# Side-chain changes in a minibinder against Blc

The target is the outer membrane lipoprotein Blc.

Target sequence: MASLWLLTGLTGCAARDDHLPPMPIAQSVDIERFMGDWYVIAHIPTFIERSAWQAVESYRLDDDGNVATTFTFLQDGFEGPRRTMHPRGFIVNKTSNAVWTMQFVWPFRADYRIAFVDPRYQLTIIGRERRDYVWIMAREPVLPPDIYCSLVARLAAIGYDPLALRQVPQQKGQPEITCTTNG

Starting binder: VEKKLSDSKRQQRFKLMKRLMRLLKEYKSKGLNFPEAVFDAAQEYFDDDDDDLAYEFAMTVQMFVKQ

Predicted structure:
């Protein structure tokens, strides 16, 4: 039933994805508090991220007011090689600070939105208007199950399929969390 | 950050990205699995460069072009 919006690089006009309502965004993100390191707890991954362990997103404001980003992960396990990317974030909506574009290779800028951040800046959900990829991130590498499952319920409410989530291993021996669907 | 690259290198990378996007569109018209084919093409181009550049190119194509 739910359809994806095609928003990146295109006018936000109709596609088969225009059935989705606008994705909710965080309203007034304190951009300086959002900076720093975020562990990726779970995602609906890009192709690159399907093999990611210990994924971390690190944000820093640069002199132009853009977001210097470092994205790292271990490939194919805790013993795998480290991959490092340095995309640049551009804050498009200065009122909310929650609508960004992310550039890995000039001049292409991809949709990147803060759908949720908690009042203590410990938990966040990054999404996209098309509801194709999503990242649950936290300041701590492992979350209590009730906290994690509340975030999964939140992303389901905005149009993502929780069954497509992959939990990102952050520590050896970390148990996989099972969230029950309570109707 | 690509702002520090020479104009020549920026133009080379832009041309490569356009080729990868055209390749992706061609593969999709034939029903092929687009991320693997695009990633393989990017890796072949960067045979003596930083391996992570191919990952950034593949990330760009995947997040920019409709699936």
């Amino acid at each position: 039933m739910a359809s994806l919006w095609l928003l990146t690089g295109l006018t936000g006009c109709a596609a088969r994805d225009d059935h989705l309502p606008p994705m909710p965004i965080a309203q007034s993100v304190d951009i300086e508090r959002f900076m720093g390191d975020w562990y990726v707890i779970a995602h609906i991954p890009t192709f690159i991220e399907r093999s990611a362990w210990q994924a971390v997103e690190s944000y820093r404001l640069d002199d132009d007011g853009n977001v210097a980003t470092t994205f790292t992960f271990l490939q194919d396990g805790f013993e795998g090689p480290r991959r490092t990317m340095h995309p640049r974030g551009f804050i498009v909506n200065k009122t909310s600070n929650a609508v960004w574009t992310m550039q890995f290779v000039w001049p292409f800028r991809a949709d990147y939105r803060i759908a949720f951040v908690d009042p203590r800046y410990q938990l966040t959900i990054i999404g996209r208007e098309r509801r194709d990829y999503v990242w649950i991130m936290a300041r701590e590498p492992v979350l209590p199950p009730d906290i994690y499952c509340s975030l999964v319920a939140r992303l389901a409410a905005i149009g993502y399929d929780p069954l497509a989530l992959r939990q990102v291993p952050q520590q050896k021996g970390q148990p996989e969390i099972t969230c029950t669907t309570n109707g | 950050v690509e702002k520090k690259l020479s104009d020549s290198k920026r133009q080379q990378r832009f041309k490569l990205m356009k080729r990868l996007m055209r390749l992706l569109k061609e593969y999709k018209s034939k029903g092929l699995n687009f991320p693997e084919a695009v990633f393989d093409a990017a890796q072949e181009y960067f045979d003596d460069d930083d391996d992570d550049l191919a990952y950034e190119f593949a990330m760009t194509v995947q997040m920019f072009v409709k699936q």

All structures and binding outcomes here are computer predictions, not measurements.

## Lys66→Gly

Binder Lys66, in the C-terminal loop, only grazes target Asp17 and Arg130. The mutant ranks better than the starting design and becomes the reference. Gly66 hydrogen-bonds through its backbone to Arg130, while binder Phe14 loses target Trp106. Glycine's flexibility, or the removal of a positive charge near arginine, may help the loop settle.

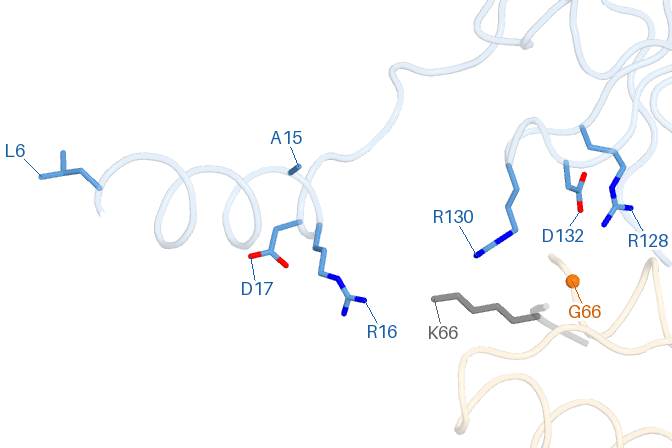
Lys66→Gly near target Asp17 and Arg130, with the old side chain gray, the new orange and target residues blue. The close-ups each come from a single predicted structure, whose polar contacts are dashed; the description keeps to bonds found in a majority of the models.

## Met17→Tyr/Glu36→Tyr/Gly66→Gln/Gln67→Glu

Binder Met17 (helix 1) touches target Val105 and Phe108, and Glu36 (helix 2) touches Phe47. Gly66 bonds to target Arg130, and Gln67 to the Asp111 backbone. The predicted effect is strongly negative. No reliable binding mode emerges, so contacts cannot explain the loss.

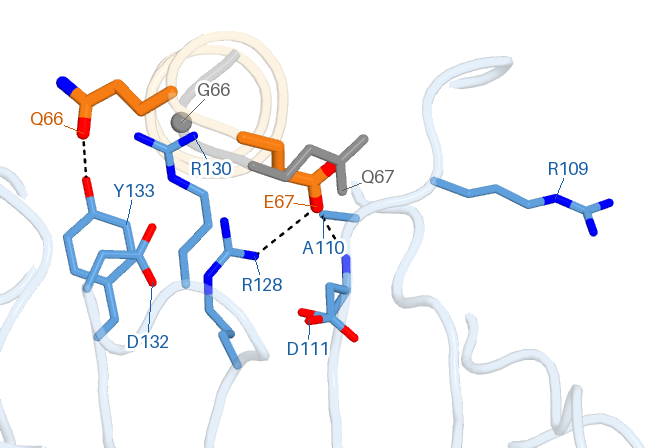
Gly66→Gln and Gln67→Glu near target Asp111 and Arg130.

## Phe14→Ala

Binder Phe14, in helix 1, rests against target Phe108. Alanine here ranks worse. It makes no lasting contact, and binder Asp52 also stops leaning against target Arg83. A methyl group is probably too short to replace the aromatic ring.

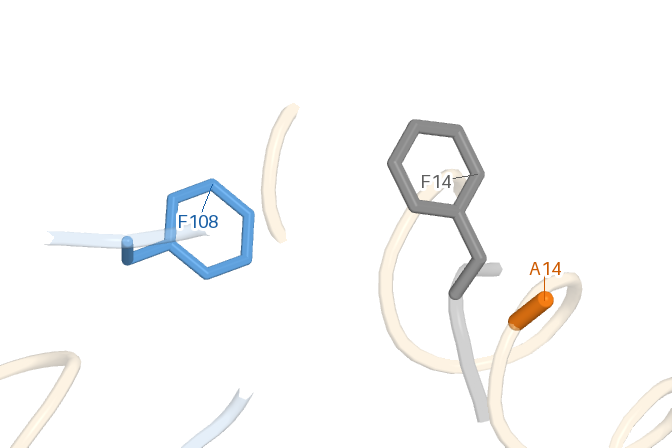
Phe14→Ala beside target Phe108.

## Asp51→Glu/Asp52→Thr/Gln62→Glu/Phe64→Ile

In binder helix 3, Asp51 and Asp52 form salt bridges with target Arg83, and Asp52 also bonds to the Thr84 backbone. Gln62 lies against target Thr46 and Phe47, bonding to the latter's backbone, and Phe64 touches Phe108. This mutant ranks better and becomes the reference.

Glu51 keeps its salt bridge, while Thr52 makes little contact. Glu62 adds a hydrogen bond to target Tyr133, Ile64 adds contacts with Arg109 and Ala110, and binder Tyr55 gains a bond to Arg83. These gains may outweigh losses such as binder Thr60's contacts with target Val105, but no single change can be credited.

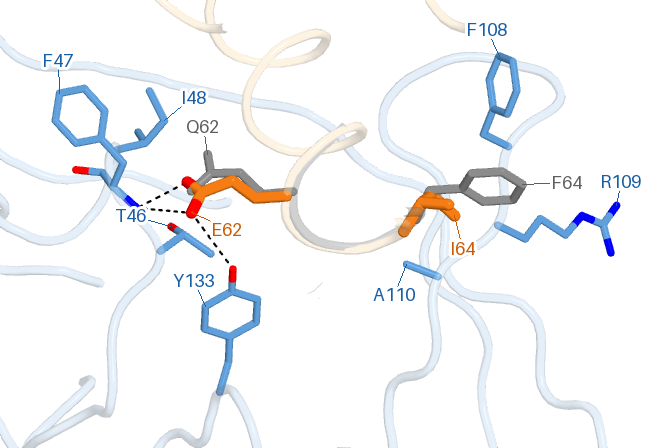
Gln62→Glu and Phe64→Ile near target Phe47, Phe108 and Tyr133.

## Met17→Asn/Glu36→Asp/Phe57→Tyr/Gln67→Glu

Binder Met17 touches target Val105 and Phe108, Glu36 touches Phe47, Phe57 touches Val105, and Gln67 lies against Asp132 and Tyr133. The combination ranks far worse. Tyr57 keeps Val105, Asn17 bonds to the Trp106 backbone and Glu67 pairs with Arg128. However, Asp36 loses Phe47, and binder Arg10 and Phe14 leave target residues 106–108. The polar gains apparently cannot replace the lost nonpolar contact.

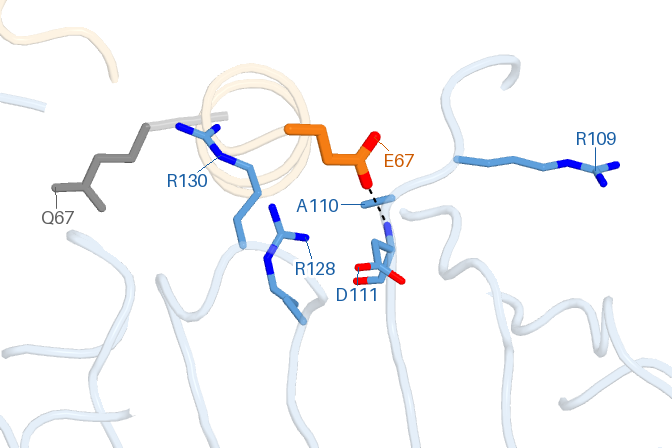
Gln67→Glu near target Asp111 and Arg128, with the old binder overlaid on the new pose.

## Glu51→Asp/Glu56→Ile/Phe57→Leu/Val65→Ser

In binder helix 3, Glu51 pairs with target Arg83, and Glu56 touches Met85 and Phe104 while bonding to the His86 backbone. Phe57 touches target Val105, and the Val65 backbone bonds to Arg130. The predicted effect is large and negative. Asp51, Leu57 and Ser65 keep these contacts, but Ile56 loses Phe104, and its side chain cannot hydrogen-bond. This may contribute, as may helix 1's reduced contact with target Val105 and Phe108.

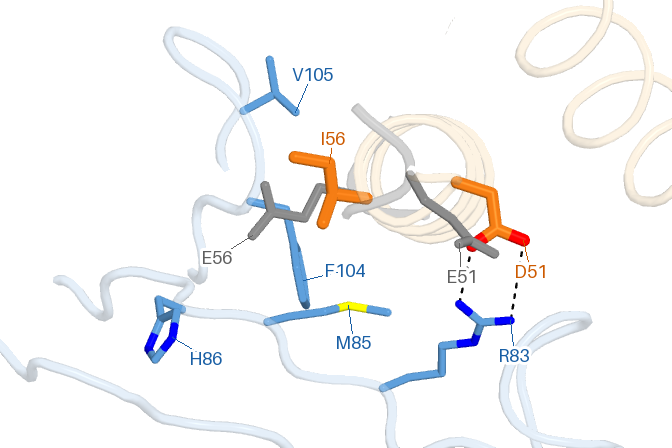
Glu56→Ile and Glu51→Asp near target Arg83, Met85 and His86.

## Pro35→Ile/Tyr55→Phe/Glu62→Phe/Met63→Ala

Binder Pro35 touches target Phe47, Tyr55 hydrogen-bonds to Gln75 and Arg83, Glu62 bonds to Phe47 and Tyr133, and Met63 touches Phe104 and Ala110. The mutant ranks far worse, and its placement is uncertain. Removing two hydrogen-bonding groups and most of a nonpolar side chain may be too much at once.

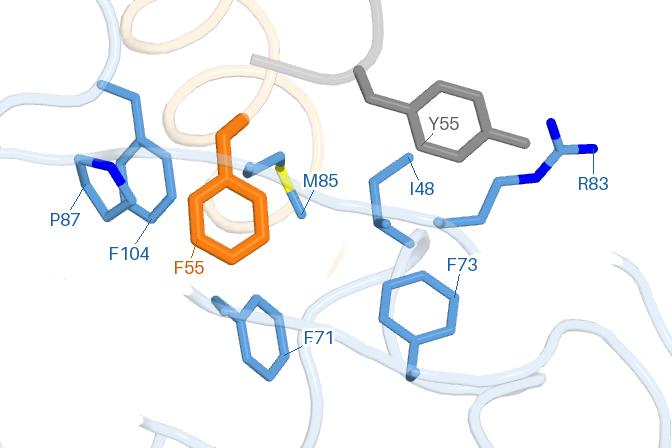
Tyr55→Phe near target Ile48 and Arg83, with the mutant overlaid on the earlier pose.

## Glu2→Lys/Met21→Ile/Phe39→Tyr/Met63→Leu

Binder Glu2 brushes target Trp106, Met21 touches Phe108, Phe39 touches Phe47 and Ile48, and Met63 touches Phe104 and Ala110. The predicted effect is positive, and all four changes enter the reference. Lys2 has no lasting partner, while Ile21 and Tyr39 keep the old contacts. Leu63 adds side-chain contacts with target Arg128 and Tyr133, though binder Ile64 loses Phe108 and Arg109. Leucine may fit this site more snugly, but its effect is not isolated.

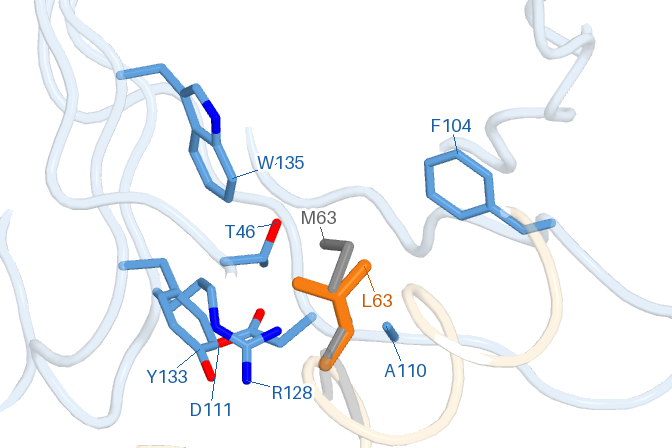
Met63→Leu among target Phe104, Ala110, Arg128 and Tyr133.

## Pro35→His/Tyr39→Phe/Gly66→Asn/Gln67→Glu

Binder Pro35 and Tyr39 both touch target Phe47, with Tyr39 also reaching Ile48. Gly66 makes only glancing contacts, and Gln67 lies against target Asp132 and Tyr133. Together the changes rank far worse. His35 keeps Phe47, Asn66 bonds to Arg130 and Tyr133, and Glu67 pairs with Arg128. Phe39 loses Phe47, and binder Val65 its bond to Arg130. This mixed exchange does not clearly explain so large a drop.

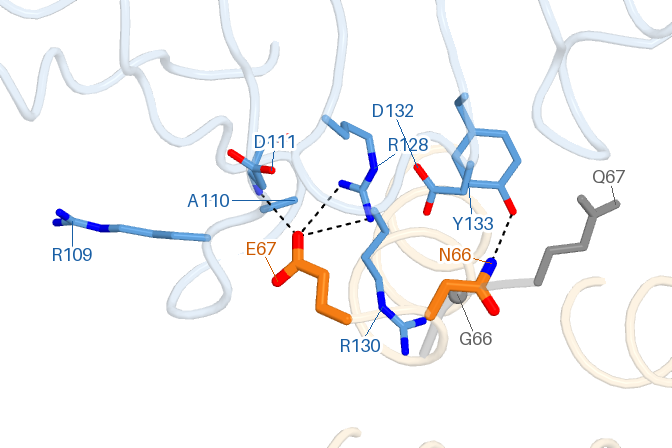
Gly66→Asn and Gln67→Glu near target Arg128, Arg130 and Tyr133, with the old binder overlaid on the new pose.

## Pro35→Asp

Binder Pro35, in helix 2, sits against target Phe47. This change alone has a strongly negative predicted effect. Asp35 still touches Phe47, but binder Glu36, Tyr39 and Met59 lose target Phe47, Ile48 and Met85, respectively. Proline's rigid, nonpolar ring probably helps seat the helix.

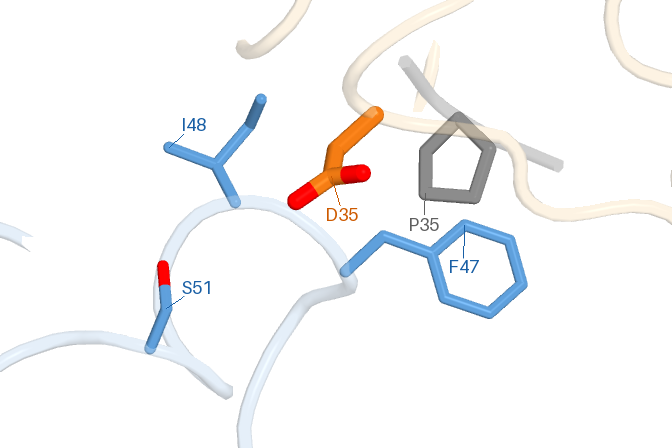
Pro35→Asp near target Phe47 and Ile48, with the old binder overlaid on the new pose.

## Phe14→Ala in the current reference

Binder Phe14 now touches both Pro107 and Phe108 of the target. Again the mutant ranks worse. Ala14 reaches neither residue, supporting the inference that this nonpolar loop needs a large partner.

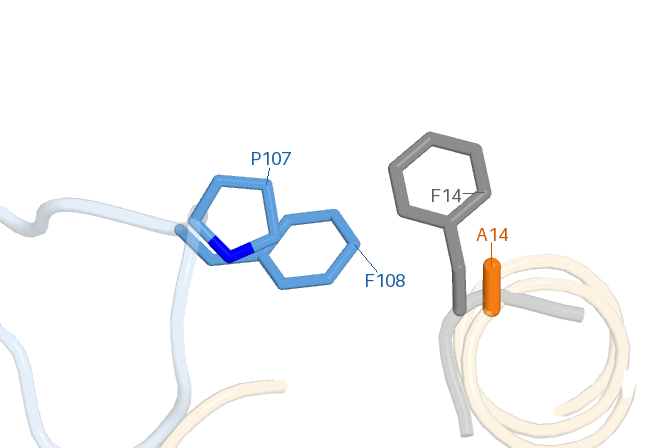
Phe14→Ala beside target Pro107 and Phe108.

## Lys9→Arg

Binder Lys9, in helix 1, has no persistent partner on the target. The ranking is essentially unchanged, and the reference stays. Arg9 also makes no contact, so keeping the charge while changing the shape probably matters little here.

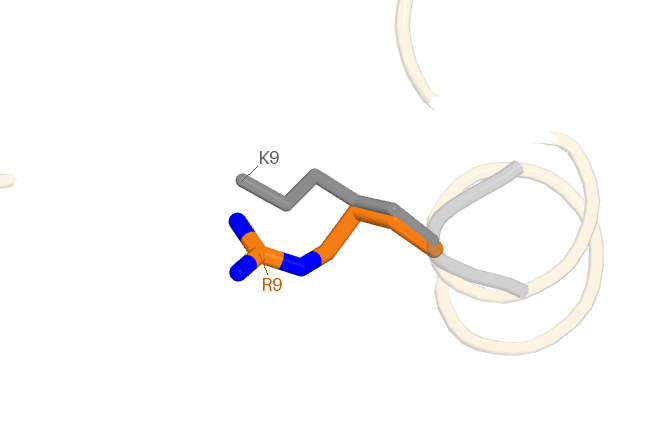
Lys9→Arg, with no target residue close enough to draw.

## Tyr39→Leu/Thr52→Gln/Tyr55→Glu/Leu63→Ile

Binder Tyr39 touches target Phe47 and Ile48, Thr52 skims Thr84 and Met85, and Tyr55 bonds to Gln75 and Arg83. Leu63 sits among target Phe104, Ala110, Arg128 and Tyr133. The mutant falls far below the reference. Gln52 bonds to the Thr84 backbone, and Glu55 pairs with Arg83 but loses Gln75. Leu39 loses Phe47, and the Ile63 side chain loses Arg128 and Tyr133. Poorer shape fit may outweigh the polar gains.

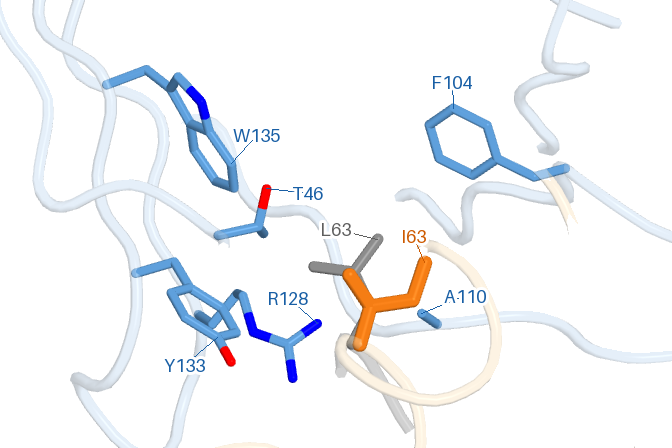
Leu63→Ile near target Phe104, Arg128 and Tyr133.

## Met59→Val

Binder Met59, in helix 3, touches target Thr46, Ile48, Met85 and Phe104. The predicted effect is about neutral, and methionine is retained. Val59 keeps only Ile48 and Phe104, suggesting that a smaller nonpolar group covering these two is sufficient.

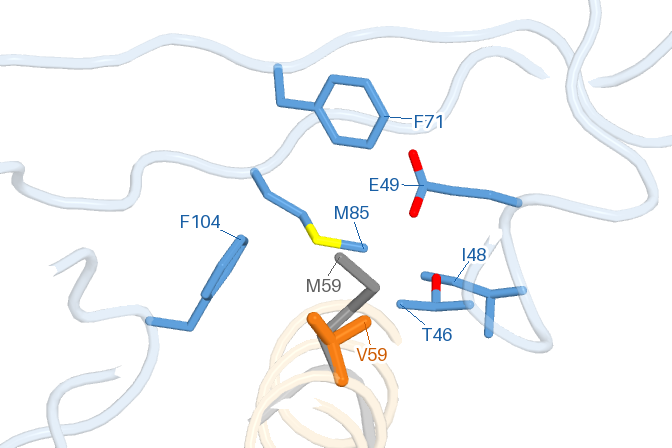
Met59→Val near target Ile48, Met85 and Phe104.

## Arg10→Gln/Pro35→Ser/Glu62→Ser/Gln67→Glu

Binder Arg10 touches target Trp106, Pro35 touches Phe47, Glu62 bonds to Phe47 and Tyr133, and Gln67 lies against Asp132 and Tyr133. This set ranks far worse. Gln10 and Ser35 keep their partners, but Ser62 loses Phe47, and Glu67 moves to Thr46, Phe47 and Arg50. Binder Glu36 and Tyr39 both leave Phe47, suggesting that helix 2 is unseated.

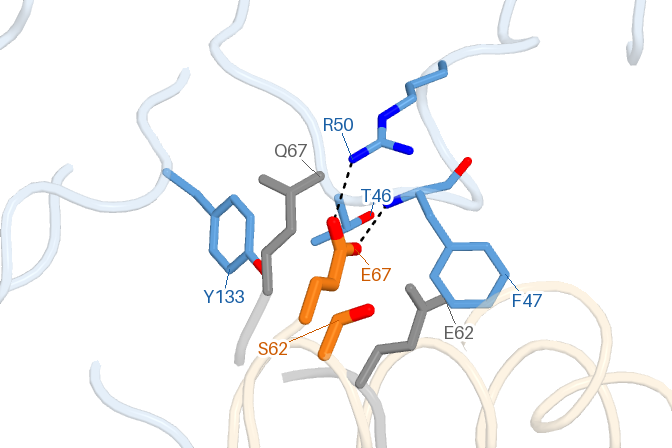
Glu62→Ser and Gln67→Glu near target Phe47 and Arg50, with the old binder overlaid on the new pose.

## Glu36→Ala

Binder Glu36 lies against target Phe47. The predicted effect of alanine is strongly negative. Ala36 scarcely reaches the ring, and binder Ala58 loses target Ile48. Glutamate's methylene groups probably help cover Phe47, consistent with the shorter aspartate also losing that contact.

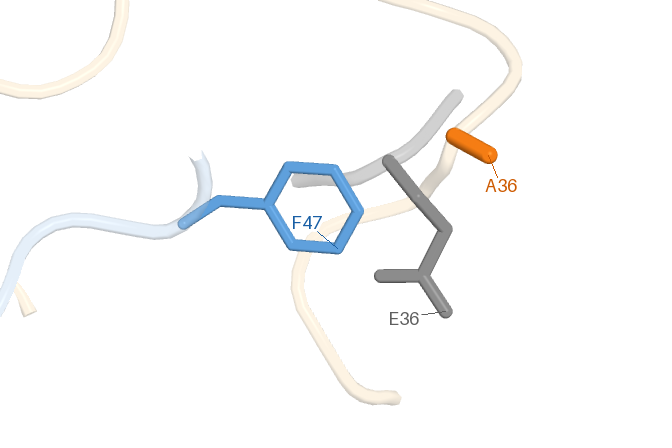
Glu36→Ala beside target Phe47.

## Tyr39→Phe/Tyr55→Phe/Met59→Ser/Leu63→Lys

Binder Tyr39, Tyr55 and Met59 all touch target Ile48, and Tyr55 bonds to Gln75 and Arg83. Leu63 lies between target Phe104 and Arg128. The mutant ranks far worse and cannot be placed reliably. Losing Tyr55's hydroxyl, making position 59 polar and putting a positive charge beside Arg128 could each contribute.

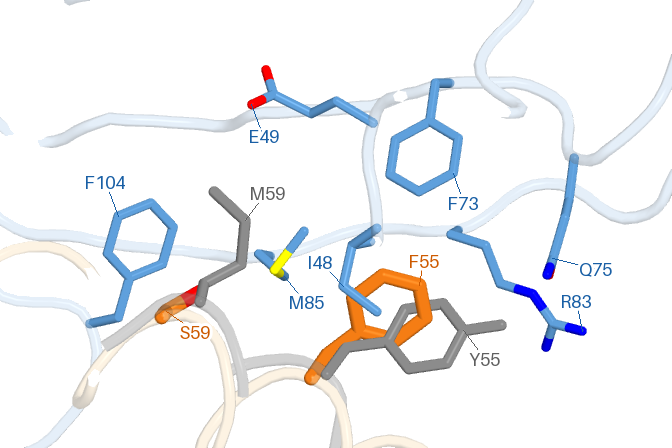
Tyr55→Phe and Met59→Ser near target Ile48, Gln75 and Phe104, with the mutant overlaid on the earlier pose.

## Lys4→Met/Ala58→Phe/Leu63→Tyr/Gly66→Tyr

Binder Lys4 has no lasting contact, Ala58 touches target Ile48, Leu63 occupies the site beside Phe104, and Gly66 grazes the loop around Arg130. The result ranks far worse. Met4 and Tyr66 find no stable partner, and Phe58 keeps Ile48. Tyr63 adds target Thr46 and Trp135 but loses the backbone bond to Arg128. Binder Val65 and Gln67 also lose their backbone bonds, so the added bulk may displace the C-terminus.

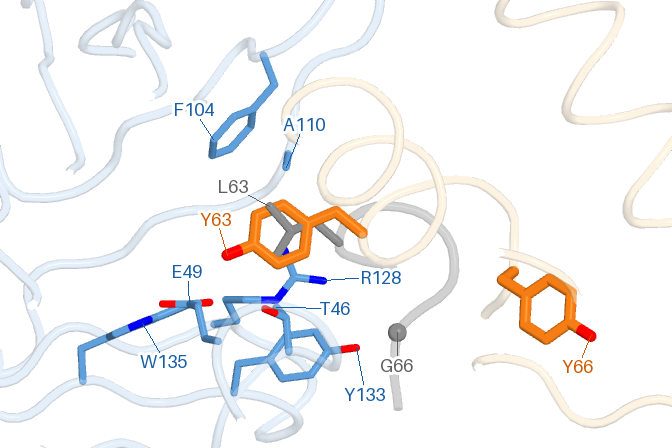
Leu63→Tyr and Gly66→Tyr near target Arg128, Tyr133 and Trp135.

## Final design and what Blc favors

The best design is the reference set by Glu2→Lys/Met21→Ile/Phe39→Tyr/Met63→Leu, which also carries Lys66→Gly and Asp51→Glu/Asp52→Thr/Gln62→Glu/Phe64→Ile. It ranks far better than the start, and its interface is predicted with confidence.

Final binder: VKKKLSDSKRQQRFKLMKRLIRLLKEYKSKGLNFPEAVYDAAQEYFDDDDETLAYEFAMTVELIVGQ

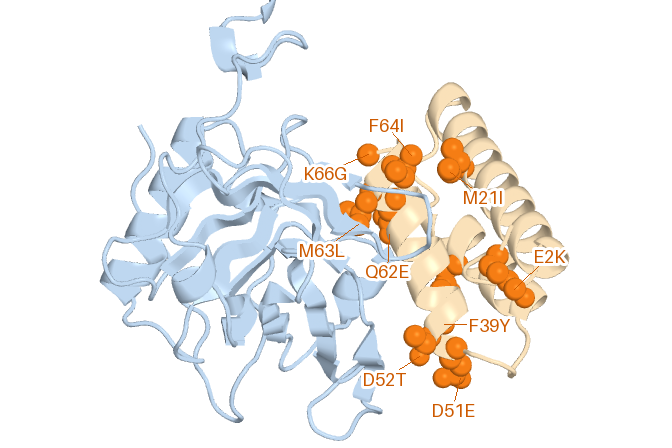
The final complex, with the target pale blue, the binder pale orange and side chains that differ from the start as orange spheres.

The predictions favor close cover of two nonpolar target loops. Target Phe47 and Ile48 are met by the binder's rigid Pro35, long Glu36 and aromatic Tyr39. Target residues 105–108 are met by the large ring of binder Phe14, alongside Met17 and Ile21. Single changes support positions 14, 35 and 36 most directly, and the flexible Gly66 over lysine.

Along binder helix 3, where most evidence comes from combined changes, the favored designs have an acid at 51 for target Arg83 and Tyr55 for Gln75 and Arg83. They use Glu56 for the target's His86 backbone and Glu62 for its Phe47 backbone and Tyr133. Medium-sized nonpolar side chains face target Phe104: methionine or valine at 59, and leucine at 63.

The predictions argue against alanine at binder positions 14 and 36 and against replacing Pro35. Less certainly, they disfavor losing Tyr55, placing tiny, charged or bulky residues at 63, and glutamate at 67. New salt bridges do not rescue mutants that lose nonpolar contact.